# Fitting a helical minibinder to a PorT family protein

This site on a PorT family protein mixes two kinds of chemistry: its strands expose aromatic and aliphatic side chains, while acidic and small polar residues lie among them and in the adjoining loops. A 92-residue helical binder has to cover the uneven nonpolar surface without stripping water from polar groups that it cannot pair. All structures and binding outcomes here come from computation, not measurement.

Target sequence: MKKVLLTICLAAATLTTFAQAPTFGIKGGVNFAKLQISAEGTDMTASSGNNTLFNAGVFVDFKFDKVSVQPGLFATAKGGKFSSNLMDDEGNALQDASAKFNLLYLQVPVNVVYHAPVTGGEFFFGAGPFVGYGISGKATANDGSSSQSEDVNFGDDGEFKTIDAGVNGIAGFKFANGFLLNLNYDLGLTNIANNSGDGRIKTRVFGISVGYQF

Starting binder: GPSEEEKLLRFMGALVHVASKFAKYFAKIALKQIEDEEDRERVRREYAEFERAAEEFENPSPEKFVKVMREFARLLKFLAEALRRERERRAQ

Modelled complex:
């Protein structure tokens, strides 16, 4: 890990040599998170229900004309919801019970971003890899009016693997005054299920955020 | 490669596994919150019935899958109702 940090620092120094002066910004918003469930050796999938969560963080923008490289650091909540829509033996609906996993990651995306200037600001869109490090998790039970939670651990002895990695996409508009509106999508490519046999769980996160670039 | 039936049974197994993760944590949440001994004993019983159904799915079939999902749904409903009753008891 120390050599990876050094490599990142050297790459950043090289980028500042060729780029315009870097700028930085903050973003925060709402995540609509789902967990995709699959099994090894099949193409069958099911998605959890939506779990509405949050994200917030900072980014640096190394711009080269209309293209930039944009690393960031975000607290990104991910997860999913499971609700019972099944009938019991007597035909009664079981719809009021639900459960959520709320998984908080410290996440680093590195996006290549294209900027399309217009009067008053610019449209932008980009994509790149992300790596997320799970820092806390909760299982939450909901009865329709209140919720109760239990901690869920990451790692070898936990329910979820610590690392979530995949591809991030962004699109939005930055106003000339620096205010920005942003959409993002995280496509998790790694299995975050721990000790699941053939079962696989991958993250899917859609987000809407506002921010400011200084 | 595997037949369509084998693929379906593997997928059902993944769903059973996820249901087991949820059931584990919801039973833990309930037993930490519920003081009423009758409700606590029912939580233990409903969880045990779910776990038995999930263990039977090690020899998978569609009939066993339906049983697992039915037991899971019953467990979730009872947990929600028991937690609601406990909240009401504490609120006096």
């Amino acid at each position: 890990m120390k050599k990876v940090l050094l490599t990142i620092c050297l790459a950043a120094a090289t980028l500042t040599t060729f780029a315009q002066a870097p700028t930085f910004g903050i973003k925060g918003g709402v995540n609509f998170a789902k967990l995709q469930i699959s099994a090894e050796g099949t193409d069958m999938t099911a998605s959890s229900g939506n779990n509405t969560l949050f994200n917030a963080g900072v980014f640096v923008d190394f711009k080269f004309d209309k293209v930039s490289v944009q690393p960031g650091l975000f607290a990104t909540a991910k997860g999913g919801k499971f609700s019972s829509n099944l009938m019991d033996d007597e035909g009664n609906a079981l719809q009021d019970a639900s459960a959520k996993f709320n998984l908080l990651y410290l996440q680093v995306p590195v996006n290549v971003v294209y900027h399309a200037p217009v009067t008053g600001g610019e449209f932008f869109f980009g994509a790149g890899p992300f790596v997320g490090y799970g820092i806390s998790g909760k299982a939450t039970a909901n009865d329709g009016s209140s919720s109760q939670s239990e901690d869920v651990n990451f790692g070898d002895d936990g329910e979820f693997k610590t690392i979530d990695a995949g591809v991030n996409g962004i699109a939005g508009f930055k106003f000339a005054n620096g205010f920005l509106l942003n959409l993002n999508y995280d496509l998790g490519l790694t299995n975050i299920a721990n000790n699941s046999g053939d079962g696989r769980i991958k993250t899917r996160v859609f987000g809407i955020s506002v921010g400011y670039q200084f | 490669g595997p037949s369509e039936e084998e693929k379906l049974l593997r997928f059902m197994g993944a769903l059973v596994h996820v249901a087991s993760k949820f059931a584990k944590y919801f039973a833990k949440i309930a037993l930490k919150q519920i003081e009423d001994e009758e409700d606590r004993e029912r939580v233990r019983r409903e969880y045990a019935e779910f776990e038995r159904a999930a263990e039977e799915f090690e020899n998978p079939s569609p009939e066993k899958f339906v049983k697992v999902m039915r037991e899971f749904a019953r467990l979730l409903k009872f947990l929600a109702e028991a937690l609601r009753r406990e909240r009401e008891r504490r609120a006096q």

The binder meets the target through helices 1 and 3. Each trial edits the parent, the best binder so far, and is compared with it.

## Trial 1: P2L/F72Y

Binder P2, in a loop, grazes target G41, and F72 on helix 3 rests against target F82. Computed binding goes up, and the pair is carried forward. L2 sits against G41, Y72 has no stable contact in this model, and binder R10 gains a salt bridge to target D198. Neither edit can be credited alone.

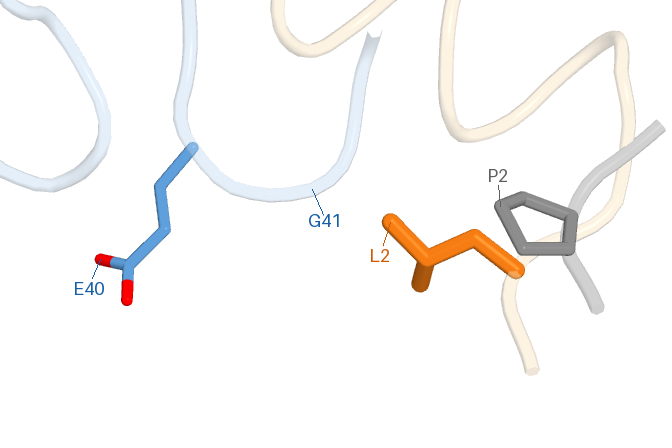
P2L beside target E40 and G41, with the old side chain gray, the new one orange and target residues blue. Throughout, dashed lines are the polar contacts of just the one model drawn; a bond that most other predictions lack is treated as absent in the text.

## Trial 2: K7V

Binder K7, on helix 1, lies against target T42. The variant is predicted to bind far more weakly, and the parent stays. No reliable pose emerges, though valine's shorter reach and lower helix propensity are possible causes.

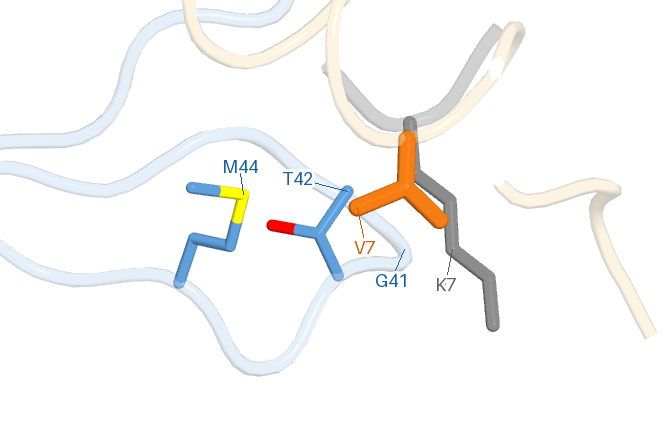
K7V with target G41, T42 and M44.

## Trial 3: F22A/K77R

On helix 1, F22 touches target F82, A99 and F101; on helix 3, K77 meets target D88 and forms a salt bridge with D89. Together the edits are predicted to strengthen binding, and both are kept.

The new side chains make only glancing contacts, but binder F26 now reaches target S98, and binder I29 target T140. Removing the ring may let helix 1 settle against the strands, although the arginine's share is unknown.

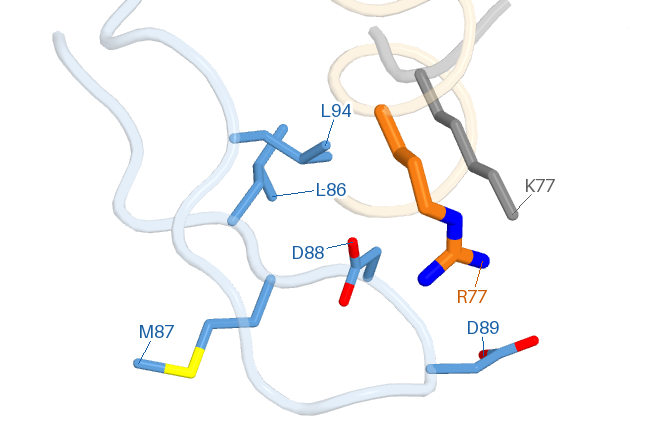
K77R near target L86, D88, D89 and L94.

## Trial 4: L2I

Binder L2 rests on target G41. Computed binding is essentially unchanged, so leucine stays. Isoleucine only brushes G41, which suggests that this loop contact contributes little.

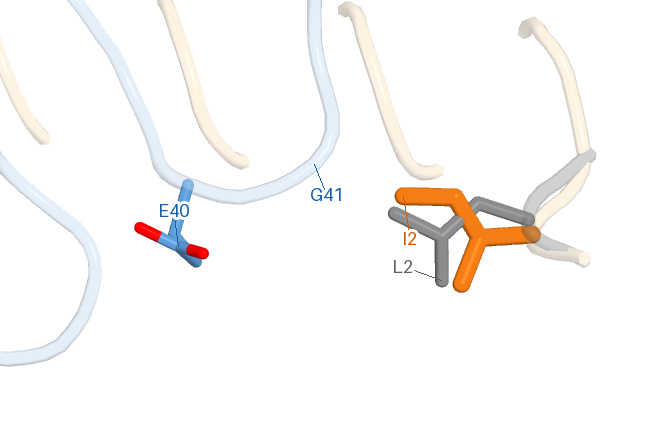
L2I beside target E40 and G41.

## Trial 5: H17R/V18Q

In helix 1, H17 touches target S196, while V18 sits among target I37, F82 and I201. The pair is predicted to weaken binding and is dropped. R17 adds a hydrogen bond to the S196 backbone, and Q18 keeps I37 and I201 but not F82. A polar amide in this hydrophobic patch plausibly costs more than the new bond returns.

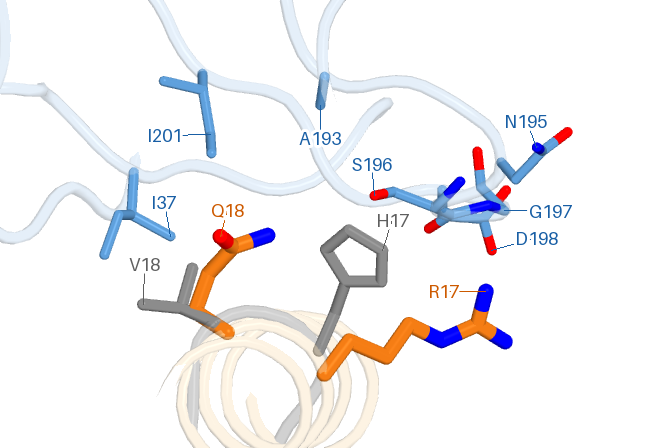
H17R/V18Q with target I37, S196 and I201.

## Trial 6: F11I

Binder F11, on helix 1, covers target S38, M44 and T45. With isoleucine, computed binding goes down, and F11 is retained. I11 keeps those partners and adds target I37, yet packing is lost between binder R10 and target D198, and between binder Y25 and target F101. A flat ring may seat the helix better than a branched chain.

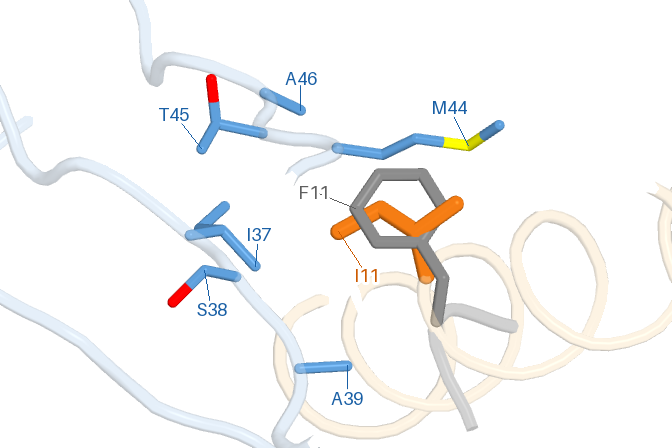
F11I against target I37, S38, M44 and T45.

## Trial 7: F11M/L15P

F11 lies on target S38, M44 and T45, and a turn later L15 skims target I37 and A46. This variant is predicted to bind much more weakly and is set aside. It cannot be placed with confidence. Proline is the likelier culprit, since it lacks the backbone NH needed in mid-helix.

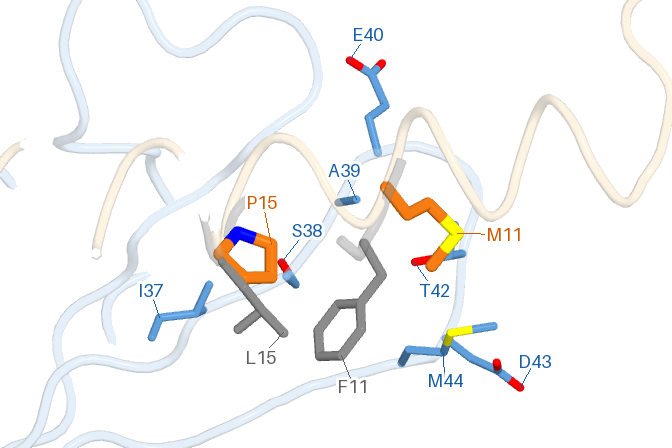
F11M/L15P laid onto the parent's pose, near target I37, S38 and M44.

## Trial 8: A19Y

Binder A19, on helix 1, has no consistent contact with the target. Computed binding rises sharply, and this variant becomes the parent. Y19 reaches target F82, probably burying aromatic surface that alanine leaves uncovered. Farther along, binder K21 gains packing and Y25 a hydrogen bond with target E159, while binder K28 gains a salt bridge to target E150.

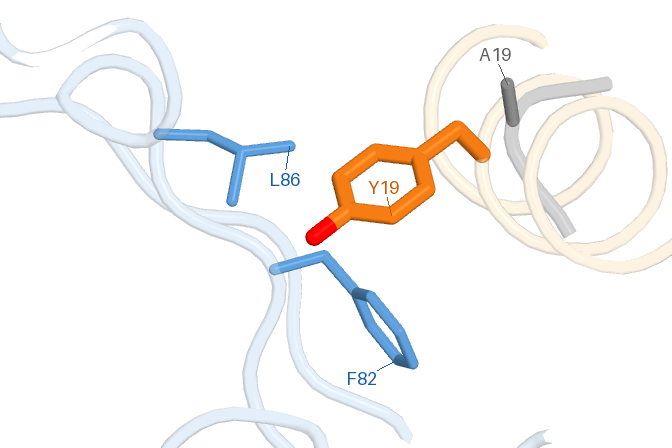
A19Y with target F82 and L86.

## Trial 9: A22Y/Q33N

In the parent's helix 1, A22 touches target F82 and Q33 touches target Q148. The edits are predicted to weaken binding greatly, and neither is kept. Y22 adds target F101 and N33 retains Q148, but binder K21 loses F101 and binder F26 loses target S98. A ring at 22 may prop its neighbours off the strands, in keeping with trial 3.

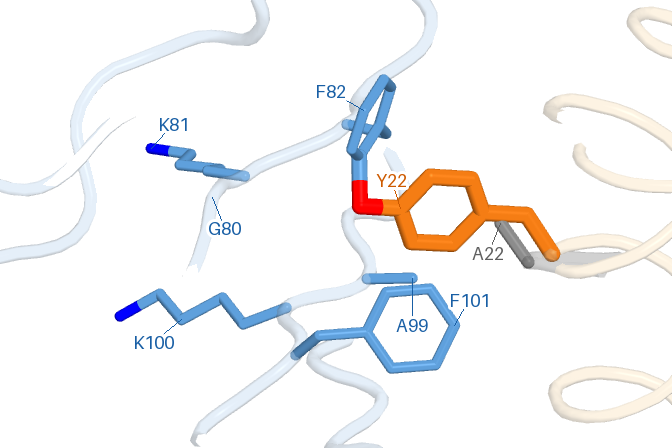
A22Y among target F82, A99 and F101.

## Trial 10: E4L

Binder E4, early in helix 1, only grazes target M44. Predicted binding holds about level, and the parent stands. Leucine makes equally little contact, so the position seems too peripheral to benefit from a nonpolar side chain.

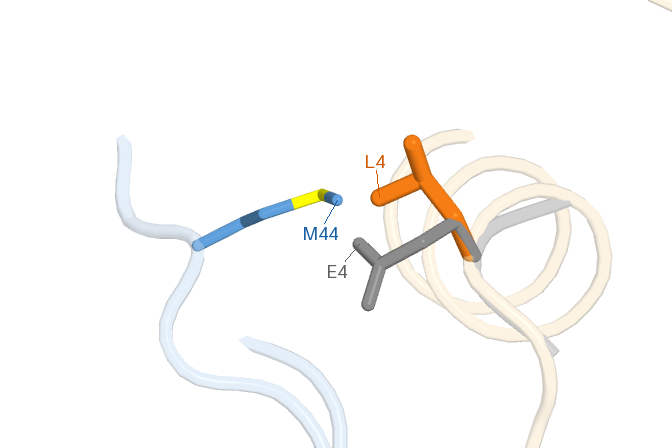
E4L near target M44.

## Trial 11: Y25N/F26Y

On helix 1, Y25 spans target A139, E150 and V152 and hydrogen-bonds to E159; F26 covers target S98, A99, A141 and N142. Computed binding hardly moves, and the parent is retained.

N25 keeps only A139, and binder K21 and K24 lose interactions with E159. Y26 preserves the ring's contacts and adds a hydrogen bond to the N142 backbone, so a gain at 26 may offset a loss at 25.

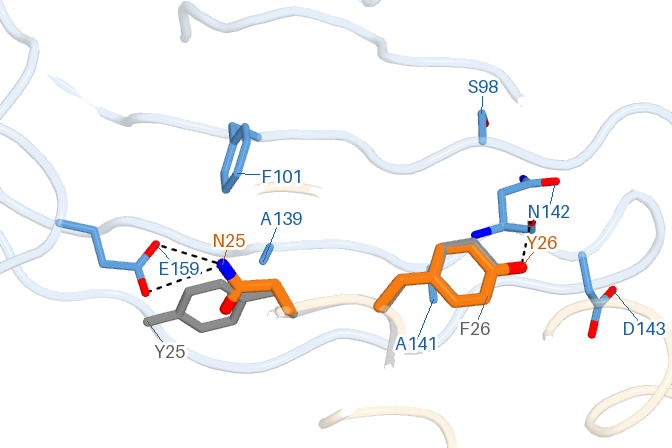
Y25N/F26Y with target S98, A139, N142 and E159.

## Trial 12: I29R/R87N

I29 on helix 1 lies across target T140, A141 and Q148 through E150. R87 on helix 3 forms a salt bridge with target D143 and a hydrogen bond with S145. Computed binding falls steeply, and the pair is discarded. With no dependable pose, contacts cannot explain the result; burying a charge at 29 and removing one at 87 could both hurt.

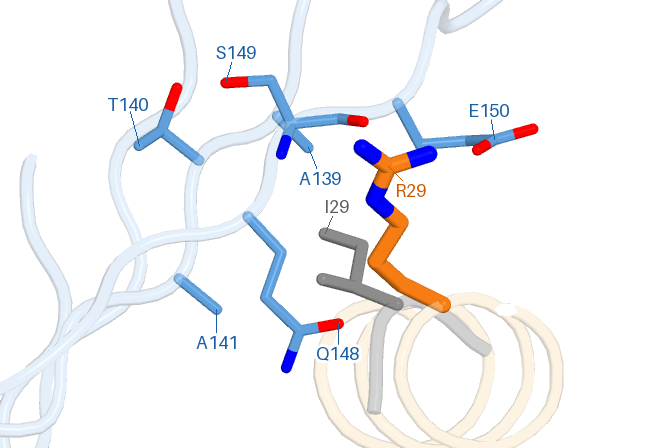
I29R with target T140, A141, Q148 and E150.

## Trial 13: Y72R

In the current parent, binder Y72 leans on target F82 and hydrogen-bonds to its backbone. Arginine is predicted to weaken binding severely, so tyrosine stays. R72 merely skims target F82, S83 and S84, and binder F26 loses target S98 and A99. Flexible arginine apparently cannot replace a ring that packs while holding a hydroxyl in position.

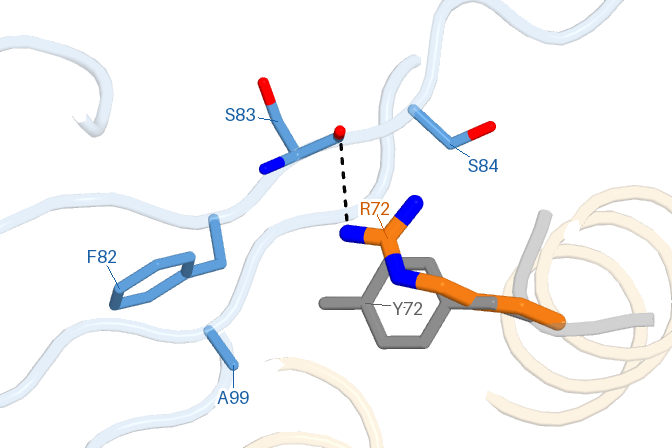
Y72R beside target F82, S83 and S84.

## Trial 14: F11K/R77K

Binder F11 covers target S38 and M44 through A46, whereas R77 lightly touches target S84, D89 and Q95. The variant is predicted to bind more weakly and is not kept. K11 loses S38 and K77 has no lasting contact, though binder K7 gains a salt bridge to target D43. Given trial 6, the missing ring is the likelier cause.

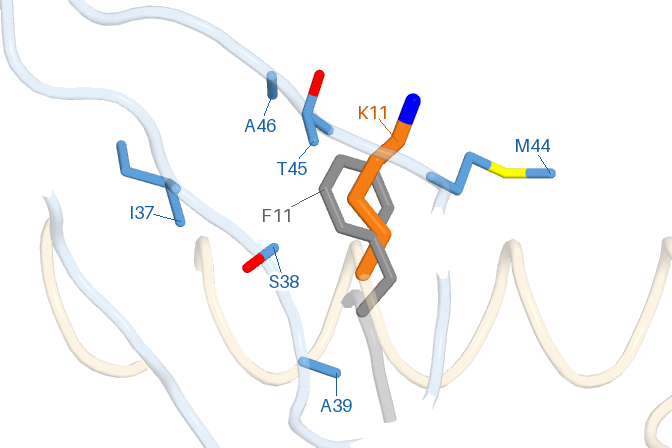
F11K against target S38, M44, T45 and A46.

## Trial 15: K32H/Y72L

K32 on helix 1 forms a salt bridge with target E150, and binder Y72 engages target F82. Computed binding drops a long way, leaving the parent in place. H32 offers E150 a hydrogen bond instead, L72 finds no stable partner, and binder Y19 loses F82. Disrupted aromatic packing would fit trial 13, but the lost charge pair may also matter.

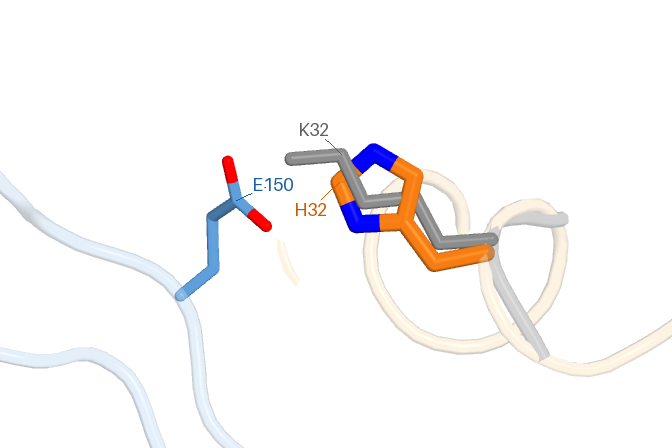
K32H with target E150.

## Trial 16: Y25L/A82V

Binder Y25 touches target A139, E150, V152 and E159; binder A82, on helix 3, has no regular target contact. The pair is predicted to bind far more weakly and is dropped. L25 contacts target F101, A139 and V152 but neither glutamate, and binder K24 loses its salt bridge to E159. These polar losses may contribute, although V82, still off the interface, could also strain its helix.

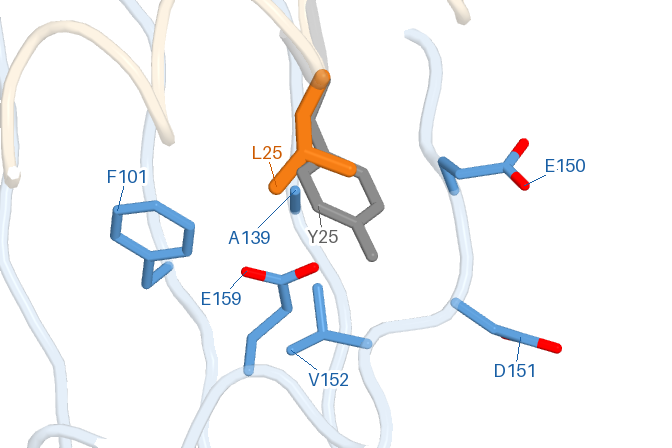
Y25L among target F101, A139, V152 and E159.

## Trial 17: A22W/R77N

Binder A22 sits against target F82, and R77 brushes target S84, D89 and Q95. A large fall in computed binding leaves the parent unchanged. W22 reaches target I37, F82 and F101, and N77 hydrogen-bonds to the Q95 backbone. However, binder F26 loses target S98 and A141, and binder Y72 loses its hydrogen bond. Bulk at 22 again seems to displace more useful contacts.

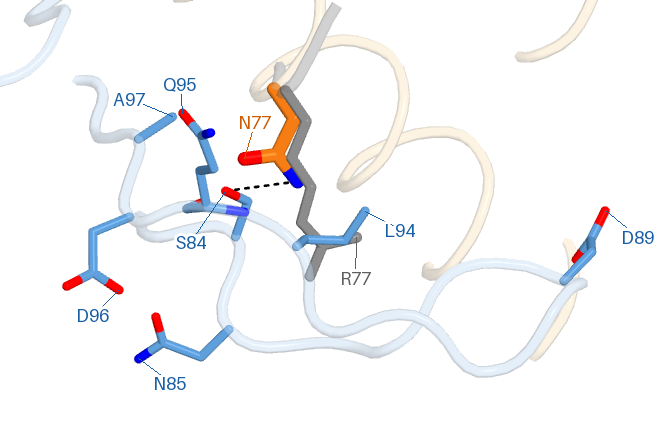
R77N near target S84, D89, L94 and Q95.

## Trial 18: F11W/Y25Q

Binder F11 rests on target S38 and M44 through A46, while Y25 meets target A139, E150, V152 and E159. Computed binding goes down sharply, and neither edit is kept. W11 loses S38, and Q25 gains target F101 but loses both glutamates. Poorer fit at either position could be responsible.

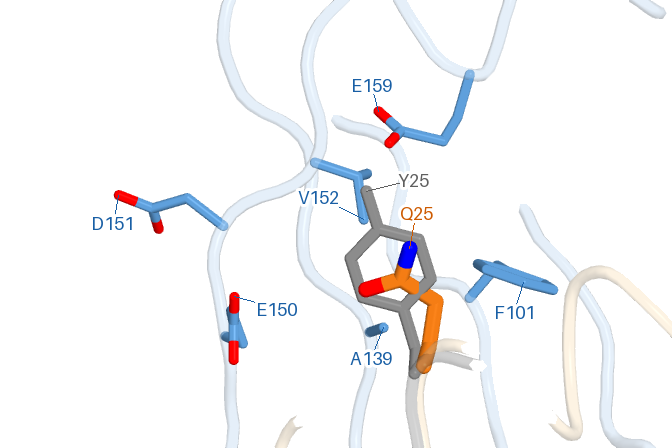
Y25Q with target F101, A139, E150, V152 and E159.

## The resulting design and what the target wants

The best design is the trial 8 variant, carrying P2L/A19Y/F22A/F72Y/K77R. It is predicted to bind far more tightly than the start, with a confidently modelled interface.

Final binder: GLSEEEKLLRFMGALVHVYSKAAKYFAKIALKQIEDEEDRERVRREYAEFERAAEEFENPSPEKFVKVMREYARLLRFLAEALRRERERRAQ

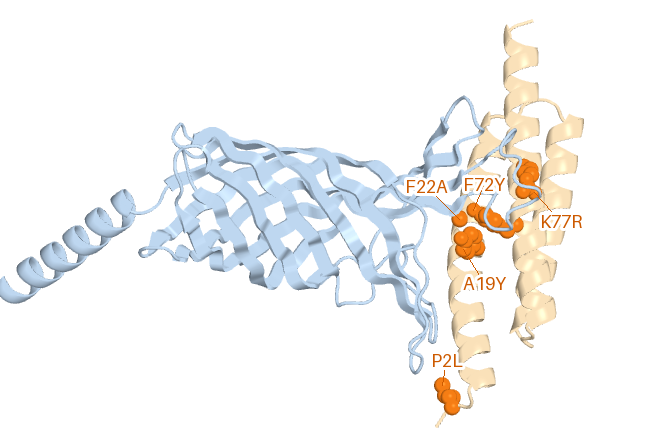
The final complex, with the target pale blue, the binder pale orange and side chains that differ from the start as orange spheres.

The predictions favor aromatic packing around target F82, with tyrosine at binder positions 19 and 72, the latter also bonding to the target backbone. They favor phenylalanine at 11, against target S38 and M44, and lysine over valine at 7. Single edits support each of these choices.

Paired edits suggest, less firmly, alanine at binder position 22, aliphatic side chains at 18 and 29, and arginine at 87 facing target D143. Tyrosine is the safest choice at 25, though asparagine is tolerated alongside Y26. In the modelled complex, binder lysines 21, 24, 28 and 32 pair with target E159 and E150.

The predictions argue against large rings at 22, proline within helix 1, and polar replacements at 11, 18 or 29. On this surface, a side chain's extra contacts appear to be worth little if its neighbours lose their hold on the strands.